A binder at this site on the MmcQ/YjbR family DNA-binding protein from Lactobacillaceae faced a mixed surface. Helices and loops placed glutamates beside exposed hydrophobic side chains, so nonpolar groups had to be covered without stranding a charge. All structures and binding outcomes here were predicted, not measured.

Target: MTRGELFAYLLNTYNVTPEFMWKRHPKYAVFRHPDNKKWFALVMNVDPLKVGINDSPNNEIEVLDVKMNPEEISILQKAAGFKPAYHMNKEHWISIILDQFTLGKIIPLIANSFELTM

Starting nanobody: QVQLQESGGGLVQAGGSLRLSCAASGHTSSIRATGWFRQAPGKEREFVGAIFKLFGVESYADSVKDRFTISRDNAKNTVYLEMNNLKPEDTAVYYCAAAIKVSRRYERPEAYAYWGQGTQVTVSS

A model of the two together, with the target as the first chain:
């Protein structure tokens, strides 16, 4: 899926819009709870090599970081399309290669992160 | 609590296929992972594979990798084990098991809180 599709989903479901907080990374988008300001999702455009992807035809890929229980991270980060968290704490966050998944696959991951950050 | 019932076992020729079902009832929303184990006579219960609730990640023992597939039907609260290219060494009682917490030790029987009664699979040469 694309970042645009993900942003539309987050607006429609959680009433949140992206925050762009880095001048050197103007497309890095943070999603936080309105009430407690905690981050539950971060969308980044990254060099595939920086997340261990050597055979991408693209110069940049879309990476979604979500919060997750460390035991689940240890299982899931070895599955296709999942990587140790880029940028965020690797014990509590996981990276998702966004174009490898449909929205239906992403929905439970977002919901889990949202609940963990309440 | 959670109750599990296996079905679909039987006799099959080597090279054949069989699909087992694990129907869950009770507090099924508490299930975080479903595992398949098997036990041949005189042997320890061994891990076959597992499917995790979060994202449906699948893990398999090396001995069954590429021959067995686990899937889930959420509407029926049922997990399936599809076994292809069966061999005589796959002969065992097959058990499904449910974990209410995710563990890195998911290949161990101790990670699972609830167990089915087992279904016999016999592969003849």
């Amino acid at each position: 899926m694309t970042r645009g599709e993900l942003f539309a989903y987050l607006l429609n479901t959680y009433n949140v819009t992206p925050e762009f907080m880095w001048k050197r990374h103007p497309k890095y988008a943070v999603f936080r709870h309105p009430d407690n300001k905690k981050w539950f999702a971060l969308v980044m455009n990254v060099d595939p090599l920086k997340v261990g992807i050597n055979d991408s035809p693209n110069n940049e890929i879309e990476v979604l970081d979500v919060k997750m229980n460390p035991e689940e991270i240890s299982i899931l980060q070895k599955a296709a399309g999942f990587k140790p968290a880029y940028h965020m704490n690797k014990e509590h966050w996981i990276s998702i290669i966004l174009d490898q998944f449909t929205l239906g696959k992403i929905i439970p991951l977002i919901a889990n992160s949202f609940e963990l950050t309440m | 609590q959670v109750q599990l019932q296996e079905s679909g076992g039987g006799l099959v020729q080597a090279g054949g296929s069989l699909r087992l079902s694990c129907a869950a009832s009770g507090h099924t929303s508490s299930i975080r992972a479903t595992g398949w184990f098997r036990q041949a006579p005189g042997k320890e219960r061994e891990f076959v594979g597992a499917i995790f609730k979060l994202f449906g990640v699948e893990s398999y023992a090396d001995s069954v990798k590429d021959r067995f597939t686990i899937s889930r039907d959420n509407a029926k609260n049922t997990v399936y084990l599809e076994m292809n290219n069966l061999k005589p060494e796959d002969t065992a009682v097959y058990y499904c098991a449910a974990a209410i917490k995710v563990s890195r030790r998911y290949e161990r029987p101790e990670a699972y809180a609830y167990w089915g009664q087992g279904t016999q699979v016999t592969v003849s040469s």

Numbering runs sequentially along each chain, not by an antibody scheme. In the starting model, the nanobody's R32 (CDR1) and R104 (CDR3) formed salt bridges with target E72 and E71, respectively, while CDR2 covered the hydrophobic patch. Each variant was built from the incumbent, the best design so far.

## Variant 1

With L54R, V102R and R104Y in place, predicted binding was weaker than for the starting design. L54 had rested against target M68, L109 and N112, and V102 against target E71 and E72. The variant could not be placed reliably, but putting a charge on a largely nonpolar patch and removing R104's salt bridge were plausible costs.

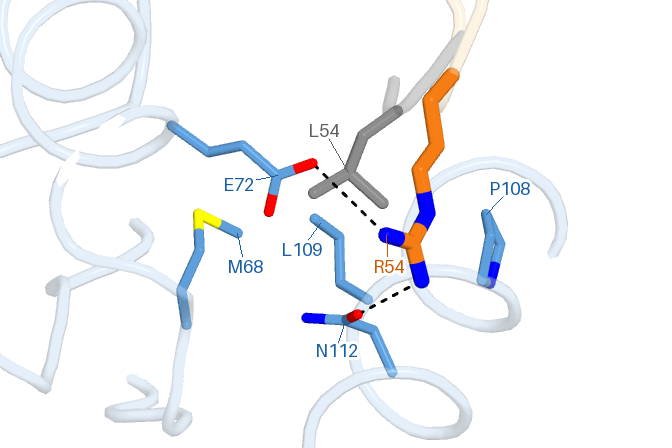
L54R is shown with target M68, E72, P108, L109 and N112, with the old side chain gray, the new one orange and target residues blue. In every panel, a dashed line is a polar contact in that particular model; only those that persist from model to model count as bonds in the text.

## Variant 2

The nanobody with F55L, V57F and V102L was expected to bind less avidly than the incumbent. In CDR2, F55 had reached target L76, F82, F101, K105 and L109, and V57 had met L76. All the replacements were hydrophobic, so shape may have mattered, though the model was too uncertain to show how.

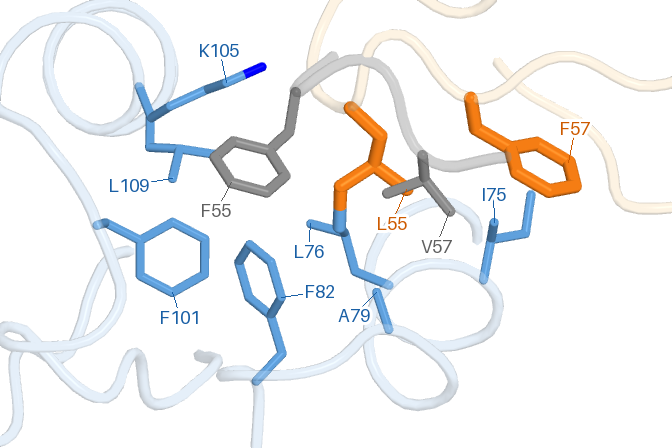
F55L and V57F are shown with target I75, L76, A79, F82, F101, K105 and L109.

## Variant 3

With R32K, V102Y and R104P, the prediction was for weaker binding. No dependable binding mode emerged. Lysine kept R32's charge, but proline could not reproduce R104's salt bridge or donate a backbone hydrogen bond to target E71, and tyrosine added bulk beside the target's glutamates.

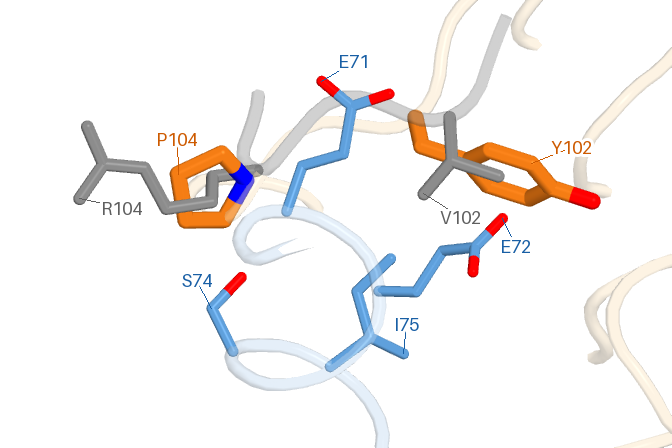
R104P and V102Y are shown with target E71, E72, S74 and I75.

## Variant 4

For F55G, I100L and E107Y, the computed result was a large improvement, and this variant became the incumbent. The phenylalanine's broad contact shrank to a graze of target L76, F82 and L109, while CDR3 positions 100 and 107 made no consistent contact before or after. R32 now also hydrogen-bonded to target N112. Glycine may have let CDR2 settle more comfortably, but no substitution could be credited alone.

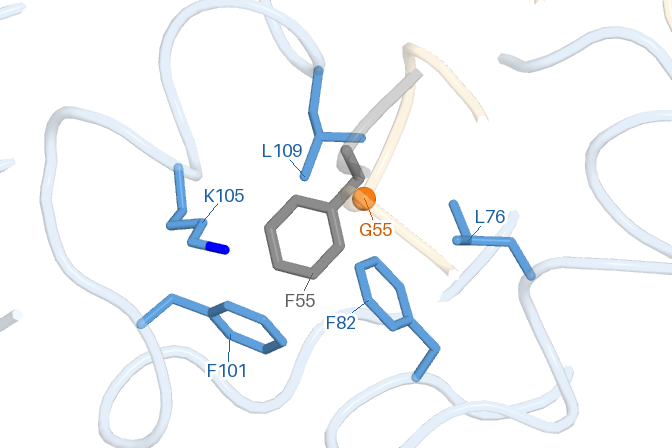
F55G is shown with target L76, F82, F101, K105 and L109.

## Variant 5

The prediction placed R32N, F52M and L54N far below the incumbent. The variant's position on the target was unresolved. Asparagine was a short, neutral replacement for R32's bridge to target E72 and a polar one for L54 against target M68, P108 and L109. Methionine also removed the ring that had covered target I75.

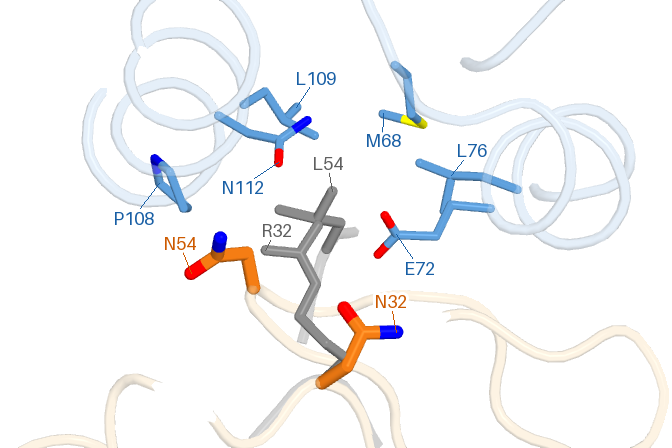
L54N and R32N, laid onto the earlier design's pose, are shown with target M68, E72, L76, P108, L109 and N112.

## Variant 6

What F52L, S103G and Y106N did to modelled binding was reduce it. F52 and Y106 had both leaned on target I75. L52 only brushed I75 and L76, and G103 and N106 had no lasting contact. The nanobody's V57 also left target L76, and R104 lost its salt bridge, suggesting that the rings had helped seat their neighbors.

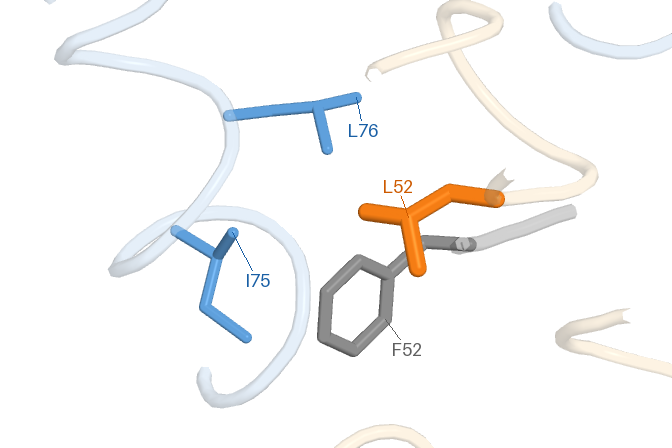
F52L is shown with target I75 and L76.

## Variant 7

With L54N, S103D and R104S in place, predicted binding was much weaker than the incumbent's. No trustworthy complex was obtained. Besides making position 54 polar, the substitutions removed the positive partner of target E71 and put a potentially repulsive acid where S103 had skimmed that glutamate.

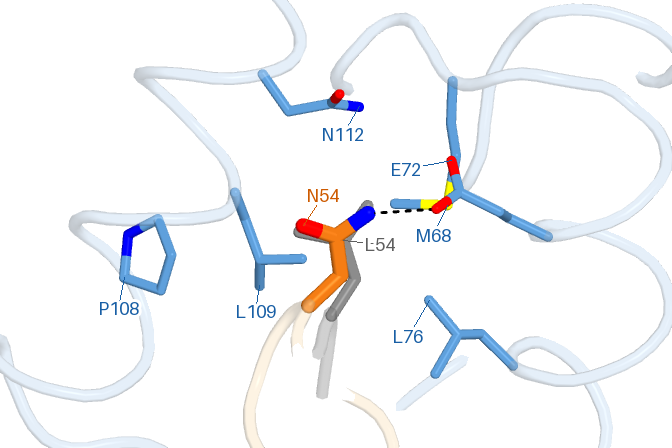
L54N is shown with target M68, E72, L76, P108, L109 and N112.

## Variant 8

The nanobody with R105E, A111K and A113D was expected to bind more avidly, and it became the incumbent. None of these CDR3 positions consistently touched the target before or after, so their contacts did not explain the gain. An indirect effect on the loop was possible, since R104 now hydrogen-bonded to target S74 and V102 reached target I75.

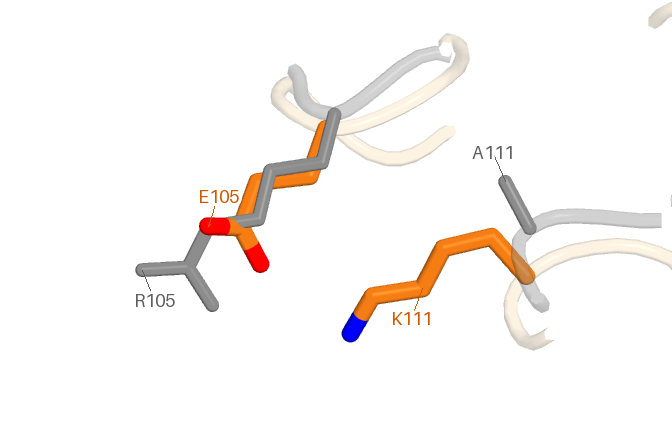
R105E and A111K are shown, with no target residue close enough to be drawn.

## Variant 9

With F52G, G55S and Y106L, the prediction was for far weaker binding. G52 and L106 both lost target I75, while S55 only grazed target L76 and F82. The nanobody shifted: its K53 met target P108, its V102 met target L76, and its N74 hydrogen-bonded to the backbone of target G104. These gains apparently did not offset losing the rings, along with L54's contact with target M68 and R104's packing against target S74.

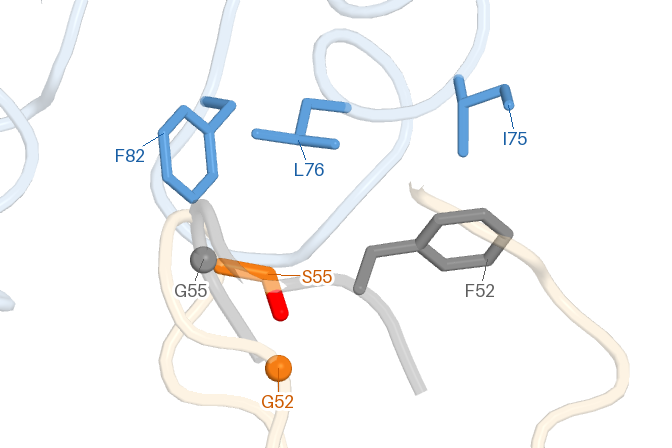
G55S and F52G are shown with target I75, L76 and F82.

## Variant 10

For S103G, R104K and Y106A, the computed result was a sharp deterioration. G103 still brushed target I75, but A106 no longer reached it. K104 kept none of the arginine's interactions with target E71 and S74. Charge alone seemed insufficient, perhaps because lysine lacks arginine's flat, branched set of hydrogen-bond donors.

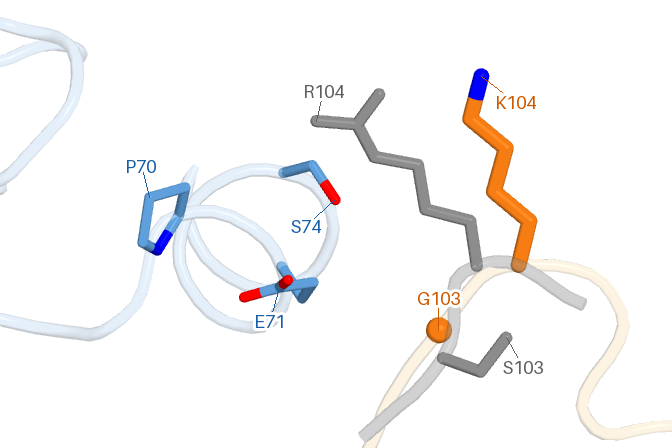
R104K and S103G are shown with target P70, E71 and S74.

## Variant 11

The prediction ranked R32N, G55I and V102T well below the incumbent. I55 filled the space against target L76, F82, F101 and K105, but N32 lost both target E72 and N112. T102 kept E72 while losing target E71 and I75, and R104 stopped nestling against target S74. Extra hydrophobic contact evidently did not compensate.

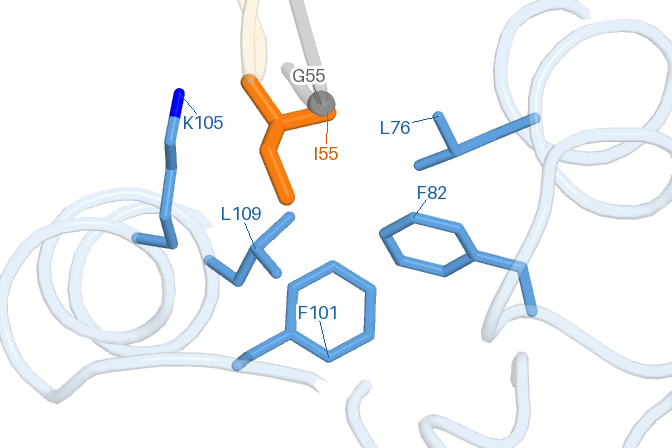
G55I is shown with target L76, F82, F101, K105 and L109.

## Variant 12

What F52I, L54I and G55A did to modelled binding was reduce it greatly. Both isoleucines kept their predecessors' partners, and A55 sat against target L76 and F82. R32's hydrogen bond to target N112 disappeared, but the contacts otherwise explained little. Beta-branching and the loss of glycine may have strained CDR2.

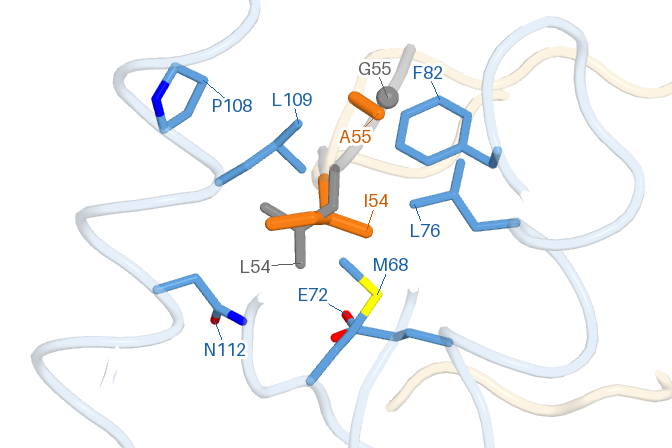
L54I and G55A are shown with target M68, E72, L76, F82, P108, L109 and N112.

## Variant 13

With R32Q, F52G and Y106N in place, predicted binding was far weaker than the incumbent's. The model gave no reliable placement. Glutamine could not form a salt bridge with target E72, and both rings over target I75 were gone, so polar and nonpolar anchors were probably lost together.

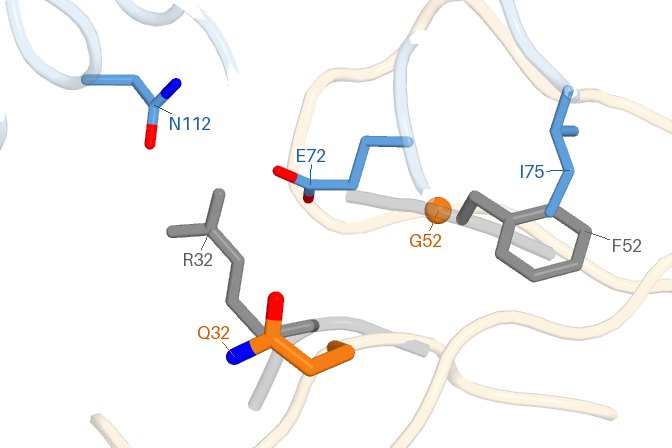
R32Q and F52G are shown with target E72, I75 and N112.

## Variant 14

The nanobody with R32Y, G55L and R104K was expected to bind much less avidly. Y32 merely grazed target E72. K104 lay against target E71 and made a backbone hydrogen bond to it, but no salt bridge. L55 met target F82, K105 and L109, Y106 hydrogen-bonded to target K78, and L54 traded target N112 for L76, while V102 left target I75. The missing salt bridges plausibly outweighed the new contacts.

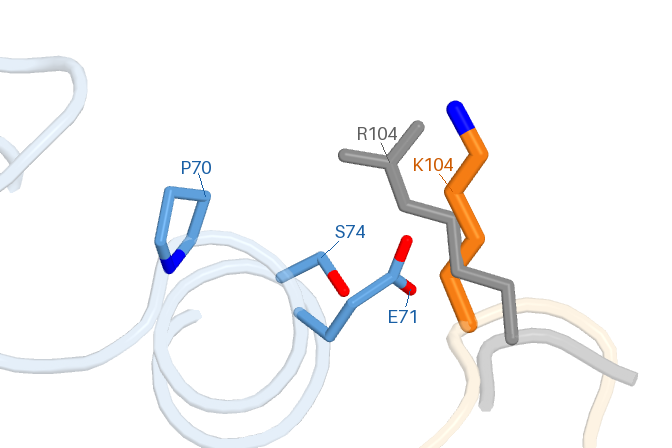
R104K is shown with target P70, E71 and S74.

## Variant 15

With R32Q, F52D and R104E, the prediction was for far poorer binding. The complex was too uncertain to interpret. Chemically, both arginines were gone, an acid replaced the ring on target I75, and another replaced the partner of target E71, inviting desolvation costs and repulsion.

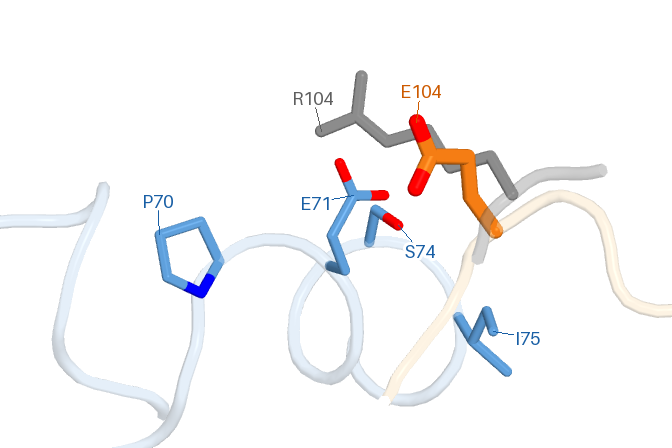
R104E, laid onto the earlier design's pose, is shown with target P70, E71, S74 and I75.

## Variant 16

For G55F, R104K and Y106L, the computed result was a decline. The nanobody shifted, and the restored F55 lay against target M68, E72, I75 and L76, largely away from its original site. K104 left target E71 and sat near the like-charged target K78. L106 lost target I75, and L54 lost target L109, suggesting that the new packing came at the expense of existing anchors.

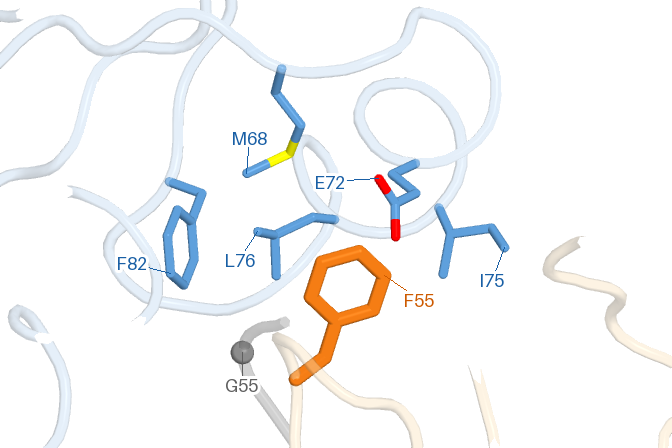
G55F is shown with target M68, E72, I75, L76 and F82.

## What the target wanted

The best design was variant 8, carrying F55G, I100L, E107Y, R105E, A111K and A113D. It was predicted to bind far better than the start, with a moderately confident interface.

Final nanobody: QVQLQESGGGLVQAGGSLRLSCAASGHTSSIRATGWFRQAPGKEREFVGAIFKLGGVESYADSVKDRFTISRDNAKNTVYLEMNNLKPEDTAVYYCAAALKVSREYYRPEKYDYWGQGTQVTVSS

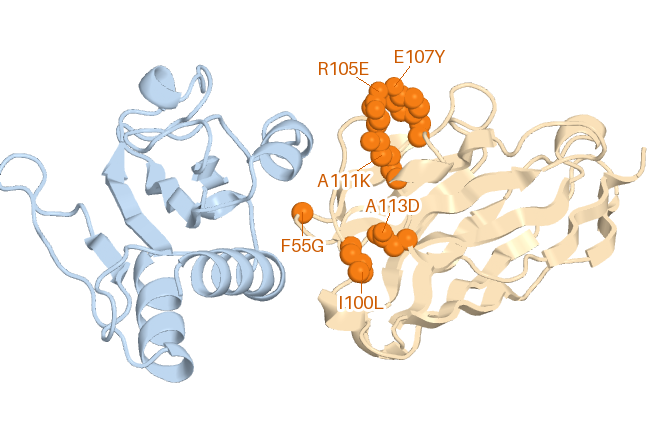
The final complex is shown with the target pale blue, the binder pale orange and side chains that differ from the start as orange spheres.

Because substitutions always came in groups, individual preferences remained inferences. The predictions favored arginine at nanobody position 32, for target E72 and N112, and at 104, for target E71 and S74. Between these charges, they favored aromatic F52 and Y106 over target I75, leucine at 54 against target M68 and L109, and compact valines at 57 and 102, near target L76 and the glutamates respectively.

Glycine was preferred at 55, since every variant that enlarged it fared worse, even with added contacts. The predictions argued against replacing either arginine, even with lysine, removing the rings over target I75, putting polar groups at 54, or bringing acids toward target E71.